Fitting a nanobody to a DUF1735 protein

Let's begin with a phenylalanine. It lies on a strand of our target, a DUF1735 domain-containing protein from Flavobacteriaceae, with an arginine two places before it and a glutamate two places after. Our binder is a nanobody of 126 residues. Every structure and binding effect I describe is computed, and none has been measured in a laboratory.

Here is the target: MVSINDVKLKTIIFATYYAIMKKILTLFIAISFISCNDGDFDIPNFQFNNTIYSCDNYVLYVTNNSKTETLVITLTNNELGTDIGTVSYPVNSSRKAVYRLFKSAIDNNYFCQTIPPITPSVISELDAISATINITTSEVKDKDNVLTGYSYDISFSDLLFKDSDGRIFYESFPFGSFEIDLEDL

And here is the starting nanobody: EVQLVESGGGLVQAGDSLRLSCTASGRTSSIRFMAWFRQAPGKEREFVSVIIWRVDDTDYADSVRGRFSISADSAKNTVYLQMNSLKPEDTAVYYCAVVEGKVSYFTDKPDDLDHWGQGTQVTVSS

Co-folded model of the target and the binder:
């Protein structure tokens, strides 16, 4: 039942597979060495998904798809109300916006905890030193046209970040949107 | 398309003051950062001061902090550098430069600037 030809065929298939895997591994190693960092300051490419996560309606944040980058707004009081239309608020010592890059993905509750988590570690942090936060409030109604809550669309005007090496300016910067049910106001 | 003209340079004595002006013309609505650089004989261009056009935020090199002041008059498309307590080591050609774009960045490096003026000579004698 087992022939010498069957053993030779299995040996040839294994040797061919190993040779192919070795070439693939060599190619991955070569690709890894193409990446070179010259040490110049680069503008972060912020790719947020525009879905706002909220902690108690005053800590708001957005993430990239991998949840390794965040932009967090810390509000003070009553910015999220029921008056329809747009109201603008300056960033200041009490109303903050902070970018963070994390070593790995955060949990959805990361910013909602009383004591900041030890992990994941923060790789980079940028404080907005100037910005205007624009909050546009609209009504949310069910299929029967009954008010059920409010929707908030948030953006920045003239957003300025500063770190040790440079200044990054965005004339306009979308943040995201979210809803608050009436019972949670 | 943006053109920059500096003025106000000259020969002064140590301890004197000078006020430099830089007037922008052309497509000035695209300007976001306006900066002063200087180049002493035999040296590289070095950062002096920057103003963020739309938000009136400023910064300075450590060598001039507390002595120099940058300001802008947006109606005149003009940036000023008030230079007080001048020292012989402030002797240089002073250049105005800008960064454009609705998304833009500025570092202390000359390569980050989009347009440059012709420069104005400042000479501070002992």
């Amino acid at each position: 039942m087992v022939s010498i030809n069957d053993v030779k065929l299995k040996t040839i298939i294994f040797a061919t597979y190993y040779a192919i895997m070795k070439k693939i591994l060599t190619l991955f190693i070569a690709i890894s060495f193409i990446s070179c960092n010259d040490g110049d300051f680069d503008i972060p490419n912020f790719q947020f998904n525009n879905t706002i996560y909220s902690c108690d309606n005053y800590v708001l944040y957005v993430t990239n798809n991998s949840k390794t980058e965040t932009l967090v707004i810390t509000l003070t009081n009553n910015e999220l109300g029921t008056d329809i239309g747009t109201v603008s608020y300056p960033v200041n010592s009490s109303r903050k916006a902070v970018y963070r890059l994390f070593k790995s993905a955060i949990d959805n509750n990361y910013f909602c905890q009383t004591i900041p988590p030890i992990t994941p570690s923060v790789i980079s942090e940028l404080d907005a030193i100037s910005a205007t936060i624009n909050i546009t409030t609209s009504e949310v109604k069910d299929k029967d046209n009954v008010l059920t809550g409010y929707s908030y669309d948030i953006s920045f005007s003239d957003l300025l970040f500063k770190d040790s090496d440079g200044r990054i300016f965005y004339e306009s910067f979308p943040f995201g949107s979210f809803e608050i049910d009436l019972e949670d106001l | 398309e943006v053109q920059l003209v500096e003025s106000g340079g000259g020969l002064v004595q140590a301890g004197d003051s000078l006020r430099l002006s830089c007037t922008a013309s052309g497509r000035t609505s695209s300007i976001r950062f306006m900066a002063w650089f200087r180049q002493a004989p035999g040296k590289e261009r070095e950062f002096v001061s920057v103003i963020i056009w739309r938000v009136d935020d400023t910064d300075y090199a450590d060598s001039v902090r507390g002595r120099f002041s940058i300001s802008a008059d947006s109606a005149k498309n003009t940036v000023y550098l008030q230079m007080n307590s001048l020292k012989p080591e402030d002797t240089a050609v002073y250049y105005c430069a800008v960064v454009e774009g609705k998304v833009s960045y500025f570092t202390d490096k000359p390569d980050d600037l989009d347009h440059w003026g012709q420069g104005t000579q400042v000479t501070v004698s002992s």

Numbering runs sequentially along each chain, without an antibody scheme, which makes our phenylalanine F169. The nanobody's CDR3 loop pairs backbone to backbone with target R167, F169 and E171, while CDR1 and CDR2 contribute side chains. Each trial is compared with the parent sequence, meaning the best design so far, and every replacement is in the nanobody.

We start with D57L and K102V. In CDR2, D57 rests against target L160; in CDR3, K102 touches target E171 and shares a backbone hydrogen bond with it. The variant scores below the parent sequence. V102 keeps the lysine's contacts, but L57 only grazes target S130 and L160, and binder T107 leaves target F41. Leucine may fit poorly here, though either replacement could be responsible.

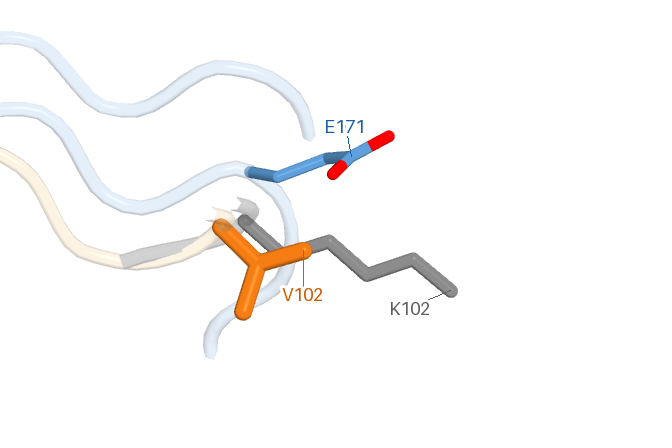
K102V beside target E171, with the old side chain gray, the new one orange and the target blue. Only one of the repeated predictions is pictured each time, with dashes for its possible hydrogen bonds; the description keeps to bonds found in a majority of the models.

Trial 2 combines F33Y and S104G. F33, in CDR1, lies against target R167 and F169, and S104, in CDR3, bonds to the backbone of F169. Predicted affinity is far lower. No reliable placement of the nanobody emerges, so we have no contacts to read. The added hydroxyl might crowd the interface, or glycine might loosen the loop.

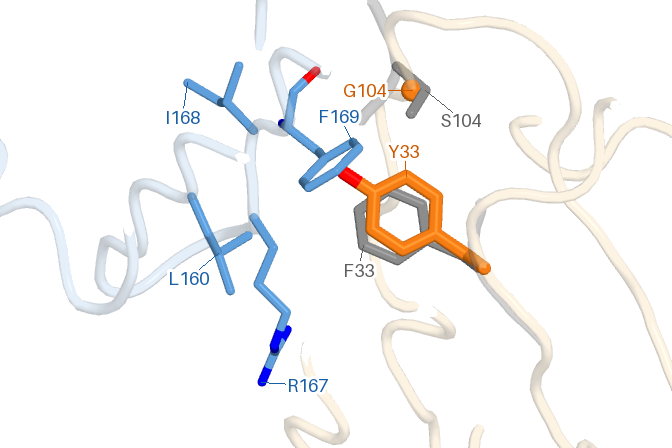
F33Y and S104G laid onto the parent's pose, near target L160, R167, I168 and F169.

Next we pair S104G with D59N. Serine supplies that backbone bond, while D59, in CDR2, forms salt bridges with target K162 and R167. This pair is predicted to be damaging. N59 still touches R167 but has no charge to offer, G104 retains the backbone bond, and binder K102 stops packing against target E171. Lost charge pairing and a floppier loop are both plausible costs.

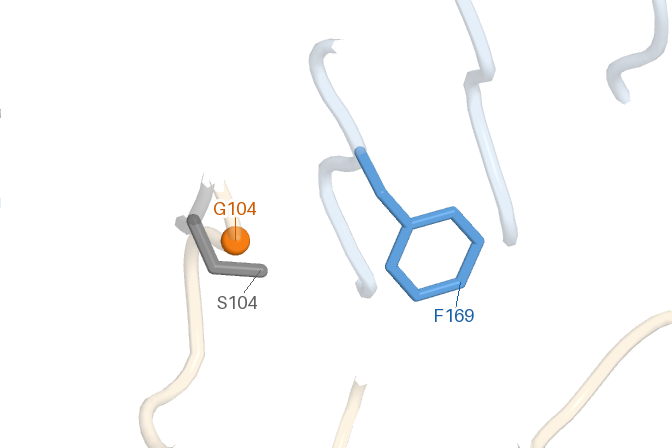
S104G and target F169, with the old binder laid onto the new pose.

Trial 4 makes D57Y and T107P, where the aspartate touches target L160 and the threonine, in CDR3, touches target F41. By the score, the result is far inferior, and its binding geometry is uncertain. Proline restricts the backbone and might distort CDR3, but this trial cannot separate that from the tyrosine's bulk.

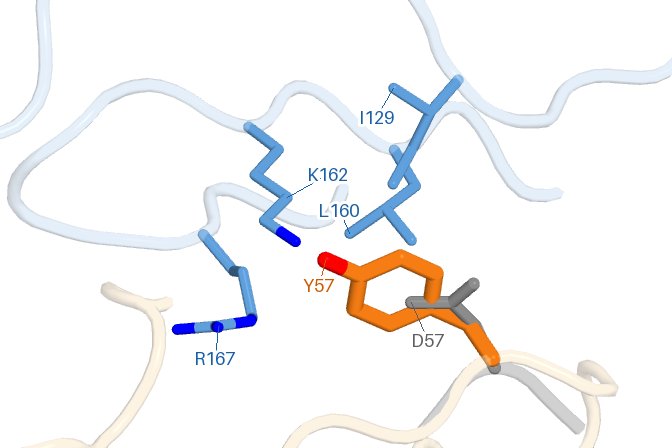
D57Y laid onto the parent's pose, among target I129, L160, K162 and R167.

Now consider R54K with F106I. R54, in CDR2, lies across target D158, F169 and E171, forming salt bridges with the acids; F106, in CDR3, bonds to the backbone of target R167. Predicted affinity is lower. The salt bridges and backbone bond survive, but K54 packs only against D158. That suggests arginine's broad, flat tip offers something beyond charge, although losing the ring at 106 may also matter.

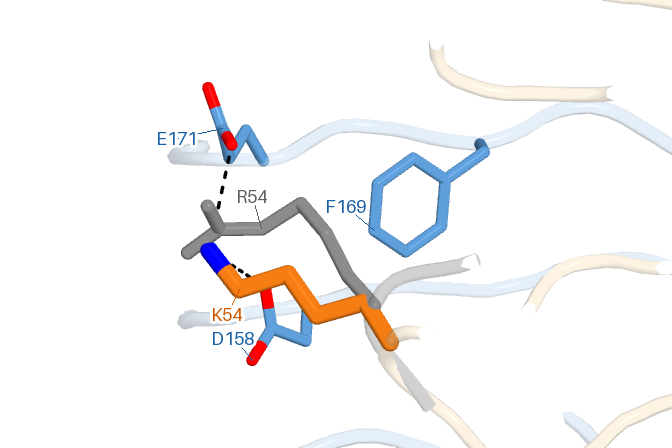
R54K with target D158, F169 and E171.

In trial 6, S104Q and F106Y alter residues whose backbones pair with target F169 and R167, respectively. The design scores far below the parent sequence. It cannot be positioned with confidence, so contacts offer no explanation. Perhaps these side chains influence how the loop settles against the strand.

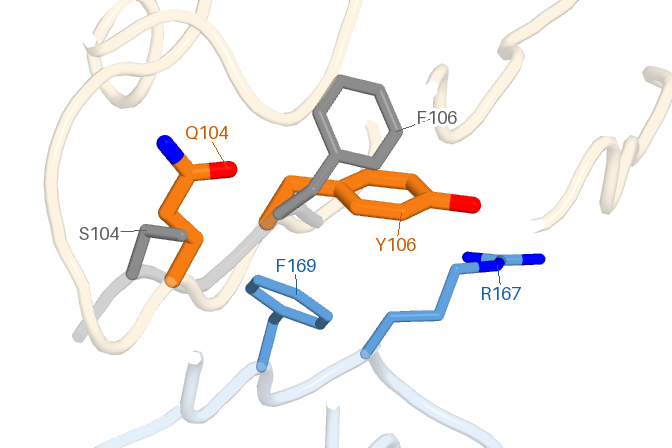
S104Q and F106Y laid onto the parent's pose, beside target R167 and F169.

What about S104R with Y105I? Next to serine's backbone bond, binder Y105 nestles against target F41, I43 and I168. The combination is inferior by the score. R104 preserves the bond, while I105 reaches I43 and I168 but misses F41. Binder D57 gains a salt bridge to target K162, evidently without making up the difference. Isoleucine may simply cover this hydrophobic patch less well than a ring.

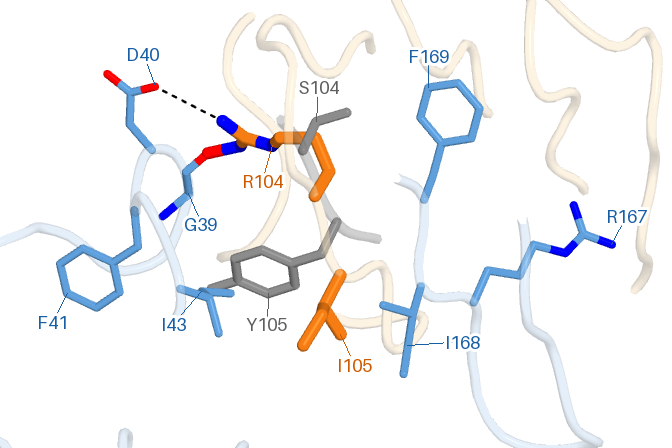
S104R and Y105I near target F41, I43, I168 and F169, with the old binder laid onto the new pose.

Trial 8 brings F33Q and S104M, changing the ring that meets target R167 and F169 and the serine paired with F169. Predicted affinity falls a long way. Q33 has no lasting contact, and binder T107 loses target F41. M104 keeps the backbone bond and adds packing against F169, so the missing ring is my likelier explanation, though it isn't isolated.

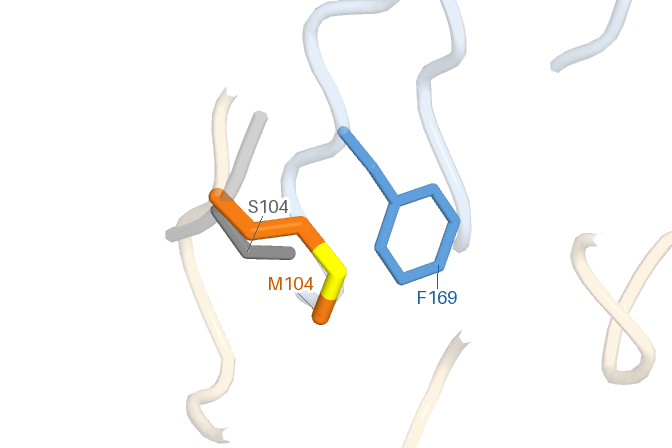
S104M beside target F169.

We turn to R54N and F106W. Recall that the arginine bridges target D158 and E171 while touching F169, and the phenylalanine pairs with the backbone of target R167. These replacements are predicted to be severely damaging. W106 holds its bond, but N54 makes no stable contact and the nanobody shifts, separating its V55 from target D158 and its T107 from target F41. A short, neutral side chain probably cannot anchor this acidic region.

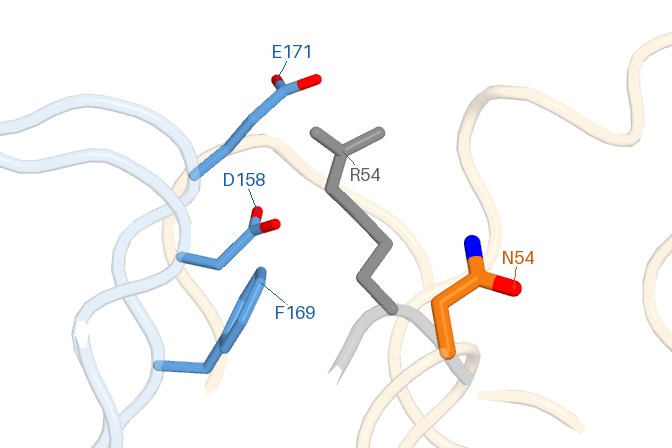
R54N with target D158, F169 and E171.

Trial 10 tries V55L and S104F. V55, in CDR2, touches target D158, and S104 has its backbone bond to target F169. The pair is predicted to be tolerated, scoring about level, and the parent sequence stays. L55 moves to target L160, F104 adds packing against F169, and binder Y105 reaches target D163. However, binder F33 and I52 lose F169, and R54 stops packing against D158. Gains and losses seem to cancel.

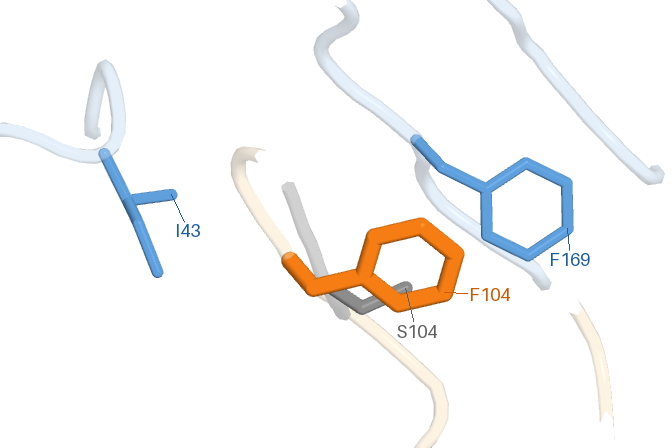
S104F with target I43 and F169.

Then come D59W and S104M, replacing the aspartate that bridges target K162 and R167 and the serine bonded to target F169. This variant scores below the parent sequence. W59 leans on R167 without salt bridges, M104 again packs against F169, and binder T107 loses target F41. Together with D59N, this suggests that the target's basic patch prefers an acidic partner.

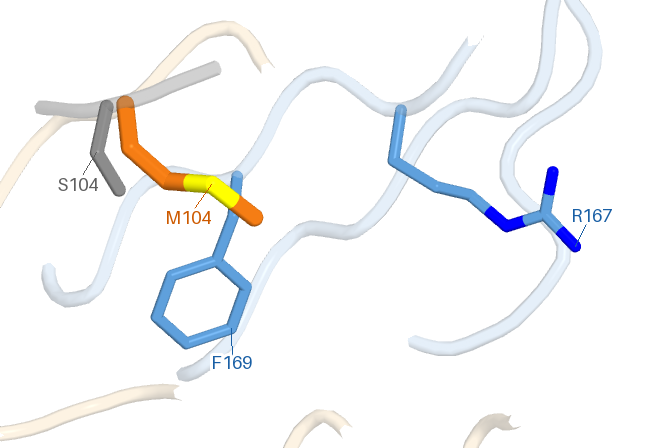
S104M near target R167 and F169.

Trial 12 is F33M with Y105Q. The original rings touch target R167 and F169, and target F41, I43 and I168, respectively. Here predicted affinity is lower. M33 merely brushes its old partners, and Q105 retains only I168. Flexible chains appear to be poor substitutes for these broad rings, though we cannot apportion the loss.

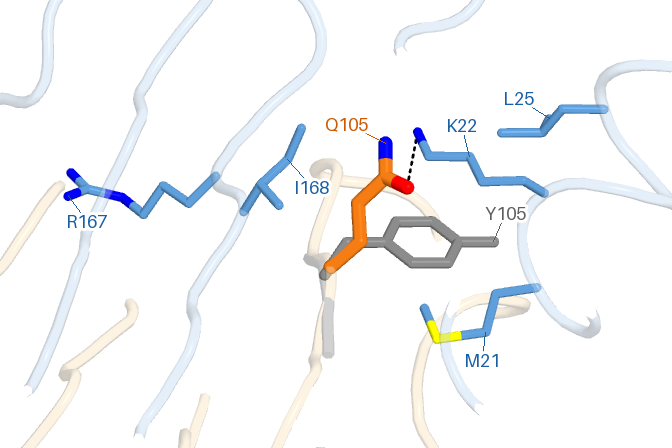
Y105Q with target M21, K22, L25, R167 and I168, the old binder laid onto the new pose.

Now take D57Y with K102S, at the positions touching target L160 and E171. The score is essentially unchanged, so neither is carried forward. Y57 spreads over target I129, L160 and R167, and S102 preserves the lysine's contacts. Binder F47 and F106 gain packing against R167, but binder R32, F33 and Y105 lose target F169, R167 and F41, respectively. Binder R65 also approaches the similarly charged target K162. This looks like another trade, and it points toward proline as the trouble in trial 4.

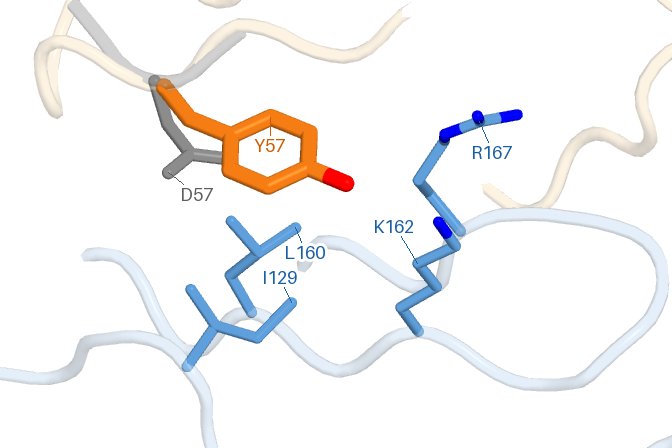
D57Y among target I129, L160, K162 and R167, with the old binder laid onto the new pose.

Trial 14 applies S104G and F106W to the backbone partners of target F169 and R167. It is far inferior by the score. W106 finds a broad surface, including target F41, I43 and I168, but G104 only skims the target and neither position keeps its backbone bond. Binder F33 and T107 also lose contacts. Extra side-chain packing apparently cannot compensate for disrupted strand pairing.

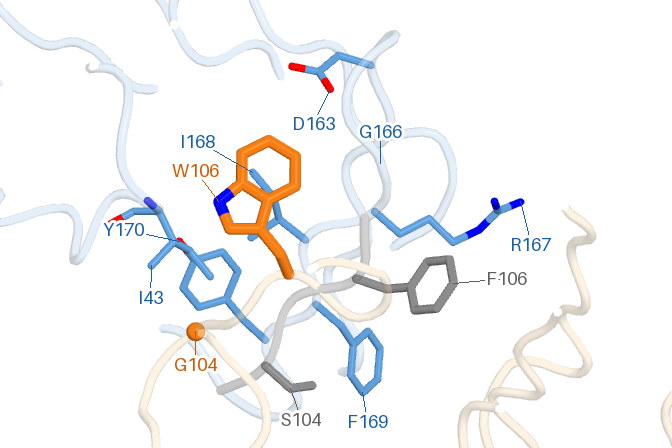
S104G and F106W near target I43, D163, R167, I168 and F169.

Our next pair is D57Y and D108N. D57 touches target L160, while D108, in CDR3, has no consistent partner. The design scores above the parent sequence and takes its place, with both replacements. Y57 covers target I129, L160 and R167, and Y57 and N108 each hydrogen-bond to R167. Binder D59 stops packing against R167, and T107 leaves target F41. Since D57Y brings no gain in its other pairings, N108 or the combination may be what helps, perhaps by holding the arginine in place.

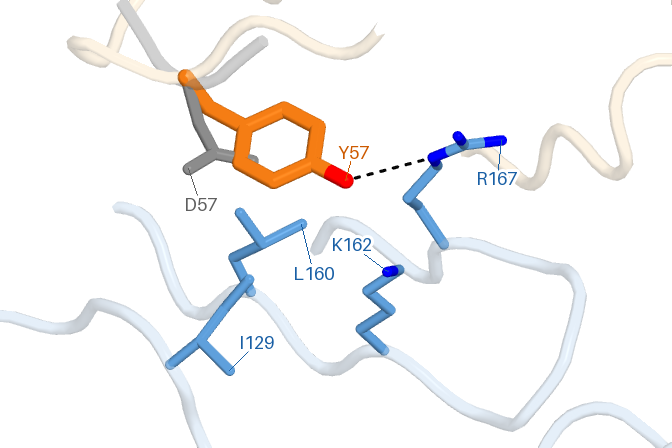
D57Y with target I129, L160, K162 and R167.

On that parent sequence, trial 16 makes I52A and S104V. I52, in CDR2, contacts target L160 and F169, and S104 bonds to the F169 backbone. The pair is predicted to be advantageous, and both are kept. A52 has no persistent contact, while V104 retains the bond and packs against F169. Binder Y105 gains a hydrogen bond to target D163, and binder F106 packs against target R167 as F33 releases it. Valine favors strand conformations and may steady the pairing, with alanine perhaps making room, but neither is tested alone.

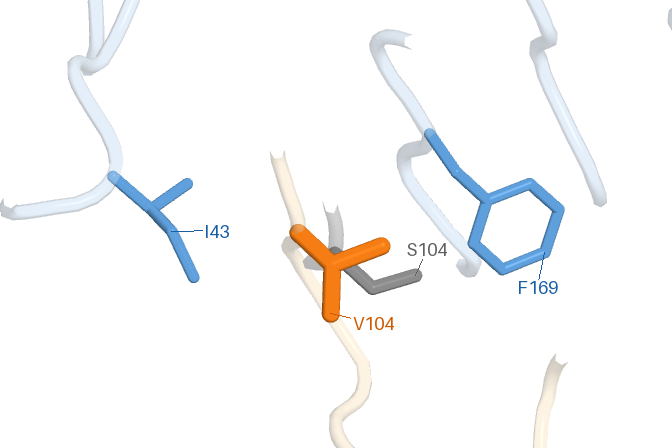
S104V near target I43 and F169, with the old binder laid onto the new pose.

That gives us the best design overall, which carries I52A, D57Y, S104V and D108N. It scores far above the start, and its interface is predicted with confidence.

Its sequence is: EVQLVESGGGLVQAGDSLRLSCTASGRTSSIRFMAWFRQAPGKEREFVSVIAWRVDYTDYADSVRGRFSISADSAKNTVYLQMNSLKPEDTAVYYCAVVEGKVVYFTNKPDDLDHWGQGTQVTVSS

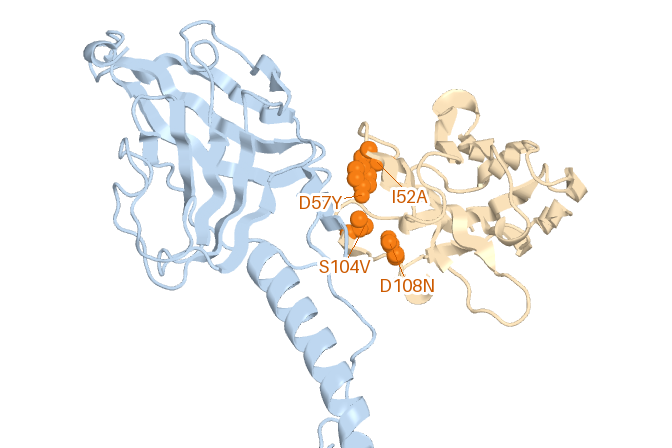
The whole final complex, target pale blue and binder pale orange, with side chains that differ from the start as orange spheres.

So what does this target want? Remembering that every replacement comes in a pair, the predictions favor a CDR3 whose backbone at 102, 104 and 106 pairs with target E171, F169 and R167. They favor surrounding F169 with the binder's R32, a phenylalanine at 33, a valine at 104 alongside a small residue at 52, and an arginine at 54 that also reaches target D158. Around target R167, they favor an acid at 59, with tyrosine at 57 and asparagine at 108 as hydrogen-bond partners. Position 105 does best with a tyrosine against target I168, and 106 with its phenylalanine.

The predictions disfavor designs that remove the charge at 54 or 59, give up the rings at 33 or 105, or put glycine at 104, tryptophan at 106 or proline at 107. Added bulk is expected to be a poor bargain when it costs the backbone pairing.